A glutamate, set on a strand beside a run of hydrophobic side chains, was the most distinctive residue of the site studied here. The target was a bacterial quercetin dioxygenase-like cupin family protein, and the binder was a helical miniprotein of 65 residues. All structures and changes in binding were computed rather than measured.

Target sequence: MLQSDLFQIESETEWQDLGNGIKRQIFGYDEQIMLVKAKFEAEAVGVLHEHYHAQVTYVESGVFEMTIGDEKKVIRKGDGFYAPPHVFHGCVCIEPGILIDVFSPHREDFL

Starting binder sequence: GESDEERFERYFKPFMEQMKEYRKFIKRRSKAAGLTDKQFKKKFKRFFNKMLKKFLEQFKKNSPI

Predicted complex (target, then binder):
């Protein structure tokens, strides 16, 4: 129950529509770790928030202006970031794309 | 601990700051796309209302996201 299948096949995985130009795929997890793909339309906003989960993110495609704490940077395919626990972070999607988010521990609130 | 009012402000202030910066961003893109000021204001107001509604719903459930 608290783990995913061993393989995640993109073509067999549905995108969850979160509204406001954002969709999500949960792409592997157990209690310790979770990978999520977040798909953004241009101009969509990842609302500034914080959580106790540590997060690293890789930009699979697109262009995003990321805010992490008091720092702001435009990042694109091949770039990434680290969001420490409890640090506010969010983004604005400049060109549509996908963020690959990894959380530790897992985001139980996504299940 | 943190009161409900203090927690709300801790999340609401960054949200409003983000919306303020987003308004600047969307204004520049709207102008480049040839929208009038009226069209830009309507576009931003519609987006802001949707985002505010979602923010409040999440906060009502004691989850900011």
């Amino acid at each position: 129950m608290l783990q995913s299948d061993l393989f995640q096949i993109e073509s067999e995985t549905e995108w969850q529509d979160l509204g406001n130009g954002i969709k999500r795929q949960i792409f592997g997890y157990d209690e310790q770790i979770m990978l999520v793909k977040a798909k953004f339309e241009a101009e969509a906003v990842g609302v500034l928030h914080e959580h106790y989960h540590a997060q690293v993110t890789y930009v699979e495609s697109g262009v995003f202006e990321m805010t992490i704490g008091d720092e702001k940077k435009v990042i694109r395919k091949g770039d990434g970031f680290y969001a420490p626990p409890h640090v506010f972070h969010g983004c604005v999607c400049i060109e549509p794309g996908i963020l690959i988010d990894v959380f530790s521990p897992h985001r139980e609130d996504f299940l | 601990g943190e009161s409900d009012e203090e927690r709300f402000e801790r999340y609401f202030k960054p949200f409003m700051e983000q919306m303020k910066e987003y308004r600047k961003f969307i204004k520049r893109r709207s102008k480049a796309a040839g929208l009038t000021d009226k069209q830009f204001k309507k576009k931003f107001k519609r987006f802001f209302n949707k985002m505010l509604k979602k923010f409040l719903e999440q906060f009502k459930k004691n989850s900011p996201i």

In the starting model, that glutamate, target Glu43, formed salt bridges with Arg29 on the binder's first helix and Lys43 on its second. The first helix extended across target Ile94, Val92, Val45, Leu48 and Phe88 to Glu50. All mutations were made in the binder, and each variant was built on and compared with the baseline, the best design up to that point.

## Variant 1: p.Tyr22Ser

The first-helix mutation p.Tyr22Ser was predicted to diminish binding sharply and was discarded. Tyr22 had hydrogen-bonded to the backbone of target Glu43 and rested against that residue, Val45 and Val92. Serine only grazed the valines, and was probably too short either to cover them or to reach the backbone.

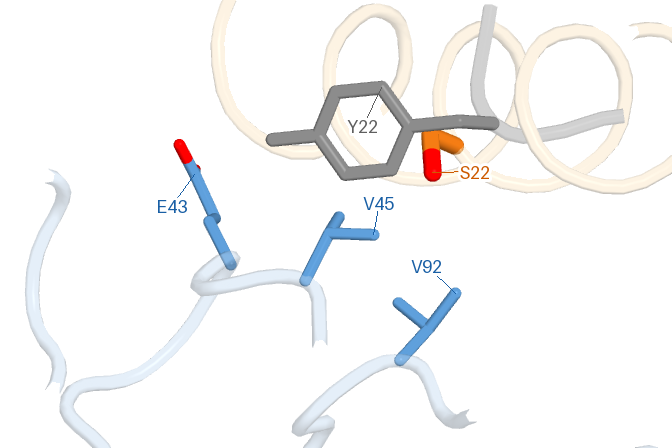
The site of p.Tyr22Ser, with the old side chain in gray, the new in orange, and target Glu43, Val45 and Val92 in blue. Each close-up shows one of several predicted models, with close polar atoms joined by dashes; the description keeps to bonds found in a majority of the models.

## Variant 2: p.Arg29Leu

Further along that helix, p.Arg29Leu was predicted to be strongly deleterious, and the baseline stood. Arginine had paired with target Glu43 and hydrogen-bonded to the backbone of Ile94. Leucine can do neither, which may explain why the binder could no longer be placed reliably.

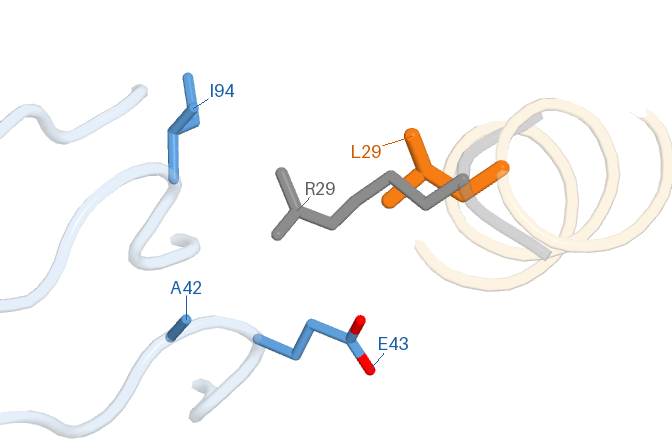
The site of p.Arg29Leu with target Ala42, Glu43 and Ile94.

## Variant 3: p.Phe25Leu and p.Phe47Tyr

Together, p.Phe25Leu and p.Phe47Tyr were expected to hurt binding badly, so neither was kept. Phe25, on the first helix, had covered target Glu43, Val92 and Ile94, while Phe47, on the second, had touched target Val45. The modelled complex became uncertain, and either the lost ring or the added hydroxyl could have been responsible.

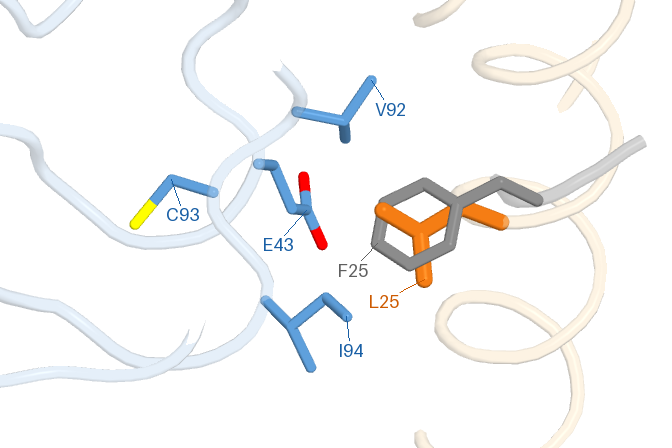
The p.Phe25Leu mutation with target Glu43, Val92, Cys93 and Ile94.

## Variant 4: p.Gln18Met

In the middle of the first helix, p.Gln18Met was predicted to diminish binding greatly and was rejected. Glutamine had hydrogen-bonded to the backbone of target Gly46 and Leu48. Methionine lay against target Val45, Leu48, Gly90 and Cys91 without those bonds, and the salt bridge from binder Arg10 to target Glu50 also disappeared. Nonpolar contact apparently could not replace an amide matched to the backbone.

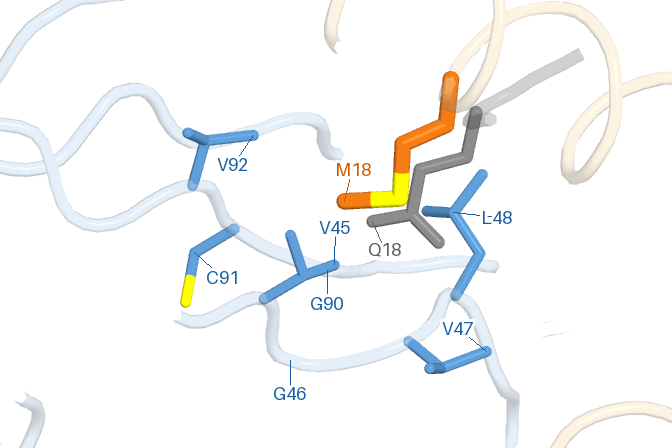
The site of p.Gln18Met with target Val45 to Leu48 and Gly90 to Val92.

## Variant 5: p.Pro64Phe

The mutation p.Pro64Phe, in the C-terminal loop, was predicted to boost binding and entered the baseline. Proline had made no lasting contact, whereas phenylalanine settled against target Val47 and His49 and formed a backbone hydrogen bond with Arg107. Binder Tyr11 also gained contacts with target His49 and the Glu50 backbone, and binder Ile65 reached target Leu18. The ring plausibly anchored a loose tail.

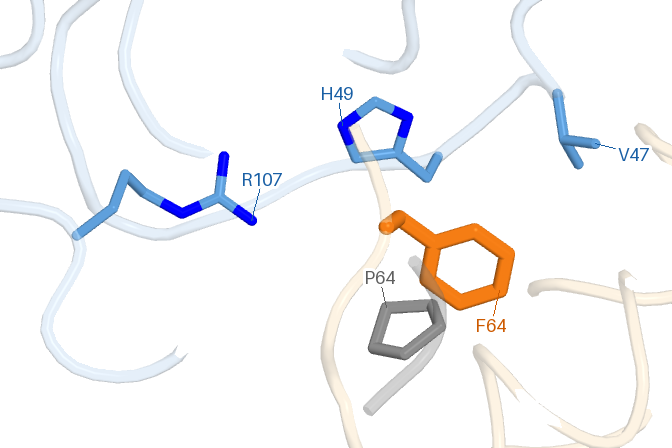
The site of p.Pro64Phe with target Val47, His49 and Arg107, the old binder superposed on the new pose.

## Variant 6: p.Arg10Ser and p.Phe25Ala

Combining p.Arg10Ser with p.Phe25Ala was predicted to be highly deleterious, and both were dropped. On the first helix, Arg10 had formed a salt bridge with target Glu50 and leaned on Phe88, while Phe25 had covered target Val92 and Ile94. Shortening both left no dependable pose, and their separate costs were unresolved.

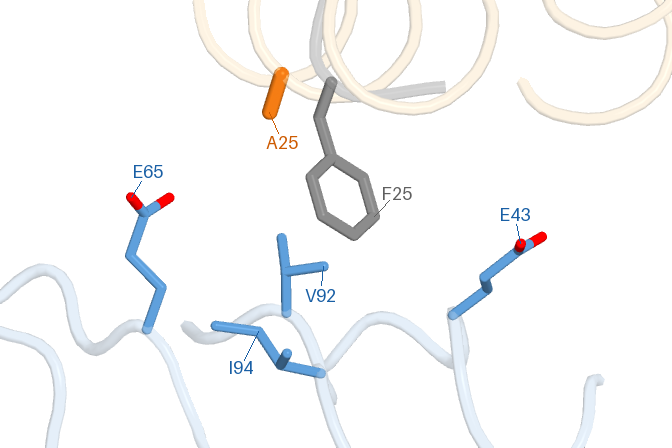
The p.Phe25Ala mutation with target Glu43, Glu65, Val92 and Ile94.

## Variant 7: p.Gln18Met with Phe64 present

Repeated on the newer baseline, p.Gln18Met was again expected to hurt severely and was not retained. Without the amide that had bonded to target Gly46 and Leu48, no reliable complex emerged. The added tail contacts evidently did not compensate.

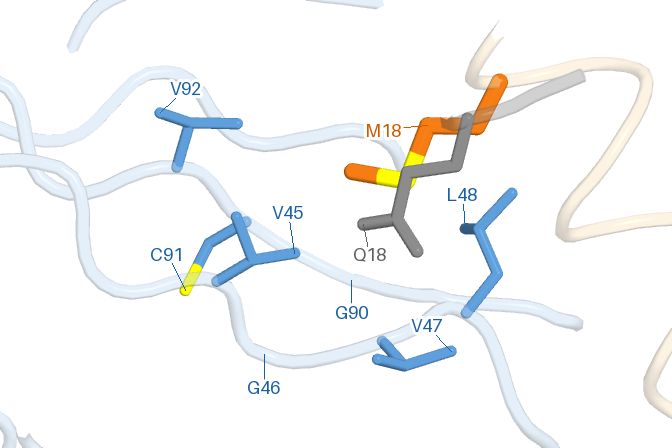
The p.Gln18Met mutation among target residues including Gly46, Leu48 and Cys91.

## Variant 8: p.Gln18Ile

At the same position, p.Gln18Ile was predicted to diminish binding steeply, so glutamine stayed. The binder's placement was again uncertain. Like methionine, isoleucine cannot reproduce the hydrogen bonds to the target backbone, which suggested a shared cause.

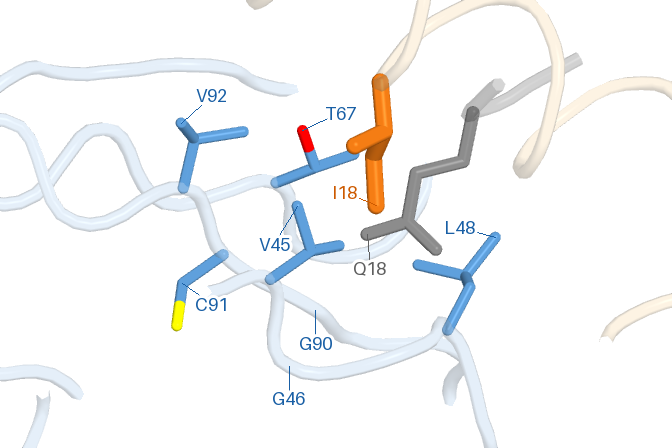
The site of p.Gln18Ile among target residues including Gly46, Leu48 and Thr67.

## Variant 9: p.Lys50Trp

On the second helix, p.Lys50Trp was predicted to be neutral and was not adopted. Lysine had only brushed target Asn20. Tryptophan lay against target Gly19 and Asn20, and binder Ser63 gained a hydrogen bond to target Asp109, but these added contacts brought no clear predicted gain.

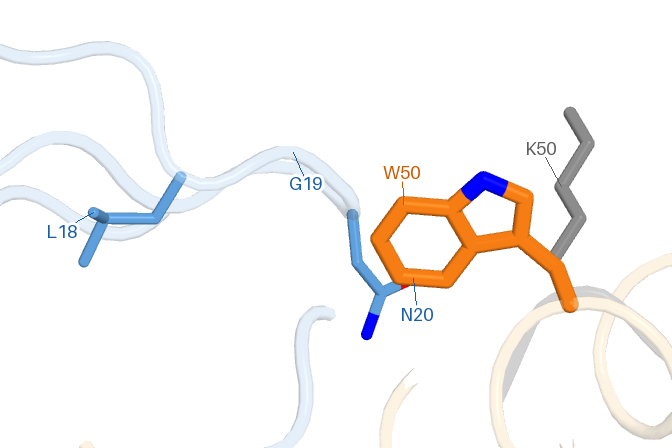
The site of p.Lys50Trp with target Leu18, Gly19 and Asn20.

## Variant 10: p.Gln18Pro and p.Met19Ile

The adjacent mutations p.Gln18Pro and p.Met19Ile were predicted to be severely deleterious and were set aside. No trustworthy pose remained. Proline removed the amide that had engaged target Gly46 and Leu48, and may also have distorted the helix. Met19 had scarcely reached target Val45, making its replacement the less likely cause, although it was not tested alone.

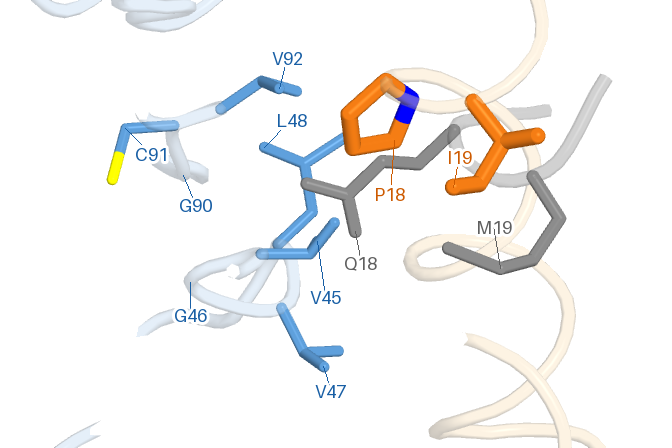
The sites of p.Gln18Pro and p.Met19Ile with target Val45 to Leu48 and Gly90 to Val92.

## Variant 11: p.Tyr22Lys and p.Ile26Tyr

Pairing p.Tyr22Lys with p.Ile26Tyr was expected to hurt greatly, leaving the baseline unchanged. Tyr22 had covered target Val45 and Val92, and Ile26, one turn away, had touched target Glu43. The variant could not be positioned with confidence. Lysine may have suited the valines poorly, or the bulkier residue at position 26 may have crowded the glutamate.

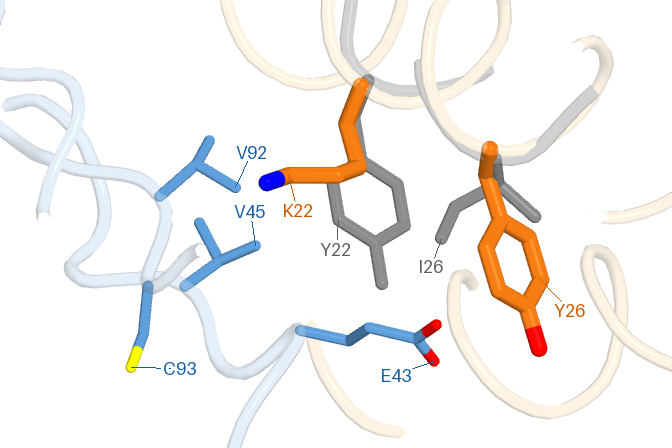
The sites of p.Tyr22Lys and p.Ile26Tyr with target Glu43, Val45, Val92 and Cys93, the variant superposed on the earlier pose.

## Variant 12: p.Met51Val and p.Lys54Ala

The second-helix pair p.Met51Val and p.Lys54Ala was predicted to be beneficial, and both were carried forward. Valine kept methionine's contact with target Val45 but not with Asn20. Alanine gave up lysine's hydrogen bond to the backbone of target Leu18 and only skimmed Asn20. Meanwhile, binder Phe47 shifted from target Val45 to Glu43, binder Phe55 met target Val47, and binder Ser63 bonded to target Asp109. Smaller side chains perhaps let the helix settle differently, though neither mutation could be credited alone.

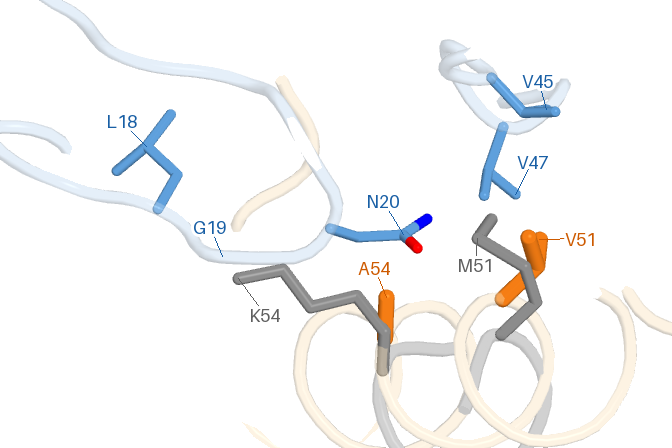
The sites of p.Met51Val and p.Lys54Ala with target Leu18 to Asn20, Val45 and Val47.

## Variant 13: p.Arg29Asn and p.Val51Gln

Introduced together, p.Arg29Asn and p.Val51Gln were predicted to diminish binding drastically and were discarded. The pose was unreliable. Asparagine lacks the charge and reach with which arginine had engaged target Glu43, a likely cause given variant 2. Placing polar glutamine beside target Val45 may have contributed.

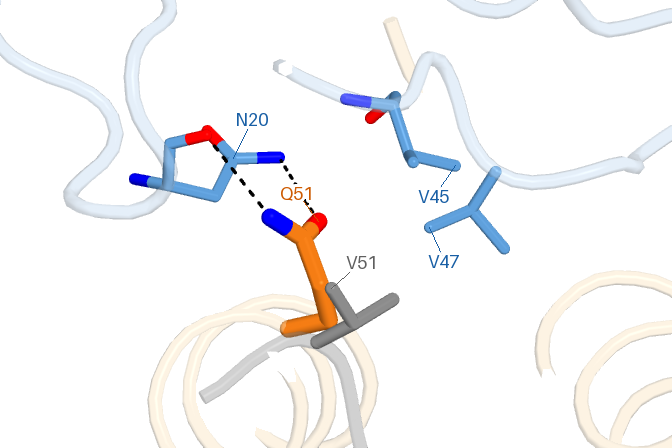
The p.Val51Gln mutation with target Asn20, Val45 and Val47.

## Variant 14: p.Asp4Glu and p.Val51Thr

Binding was expected to change little with p.Asp4Glu and p.Val51Thr, and the baseline was kept. Position 4, early in the first helix, made no persistent target contact with either side chain. Threonine, similar in shape to valine, exchanged contact with target Val45 for a hydrogen bond to Asn20, seemingly an even trade.

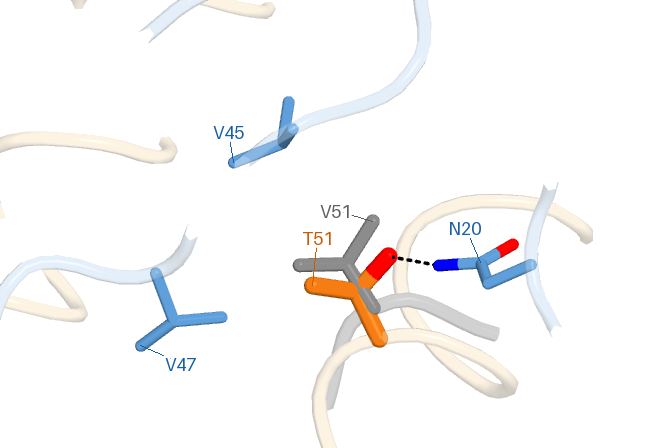
The p.Val51Thr mutation with target Asn20, Val45 and Val47.

## Variant 15: p.Pro14Ala and p.Val51Met

The combination of p.Pro14Ala and p.Val51Met was predicted to be deleterious and was rejected. On the first helix, alanine preserved proline's contacts with target Leu48 and Phe88. Methionine regained target Asn20, but the contacts that binder Phe47, Phe55 and Ser63 had acquired in variant 12 were lost. This reversal pointed to bulk at position 51, without excluding a cost at position 14.

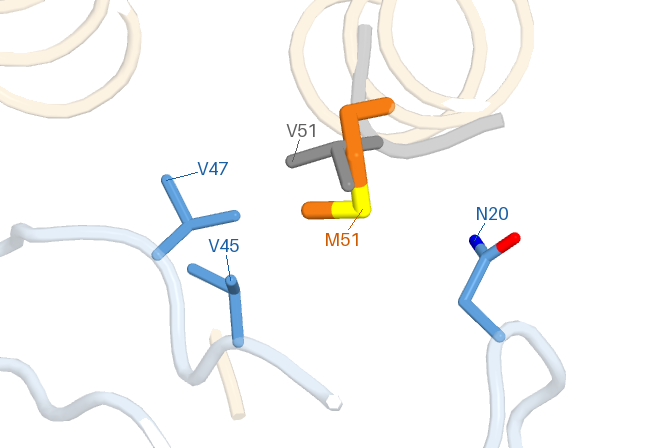
The p.Val51Met mutation with target Asn20, Val45 and Val47.

## Variant 16: p.Phe47Lys

On the second helix, p.Phe47Lys was expected to help binding and joined the baseline. Phenylalanine had rested against target Glu43 without complementing its charge. Lysine kept that contact and added a salt bridge, the probable source of the gain.

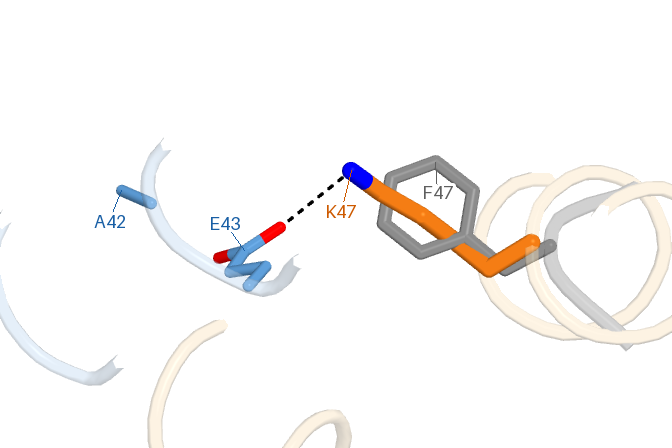
The site of p.Phe47Lys with target Ala42 and Glu43.

## The resulting design and the target's preferences

Variant 16 was the best design overall. It carried p.Phe47Lys, p.Met51Val, p.Lys54Ala and p.Pro64Phe, which together were predicted to boost binding greatly over the start.

Final binder sequence: GESDEERFERYFKPFMEQMKEYRKFIKRRSKAAGLTDKQFKKKFKRKFNKVLKAFLEQFKKNSFI

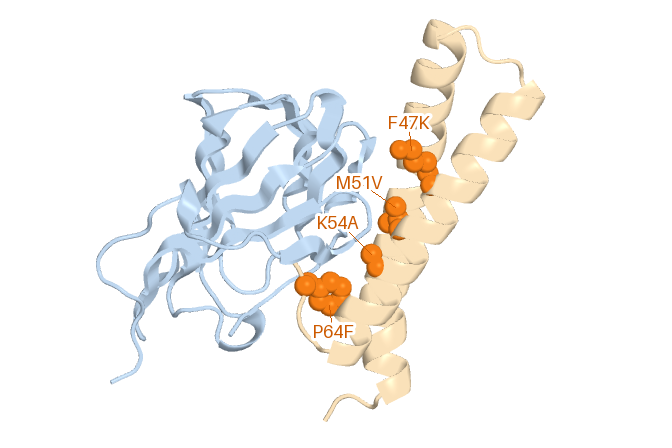
The whole final complex, with the target in pale blue, the binder in pale orange and side chains that differ from the start as orange spheres.

The predictions favored a binder whose first helix carried the core of the interface: the amide of Gln18 against the backbone of target Gly46 and Leu48, the rings of Tyr22 and Phe25 over target Val45, Val92 and Ile94, and the charge of Arg29 at target Glu43. Binder Arg10, Tyr11 and Pro14 covered the region around target Glu50 and Phe88. The evidence was less direct for Arg10, Pro14 and Phe25, which were changed only in pairs, and Tyr11 was never varied.

Elsewhere on the binder, the predictions favored lysine at position 47, joining Lys43 beside target Glu43, compact valine or threonine at 51 together with alanine at 54, and phenylalanine at 64 against target Val47 and His49. They argued against nonpolar residues at position 18, against removing the rings at 22 and 25 or the positive charge at 29, and, more tentatively, against a long side chain at 51.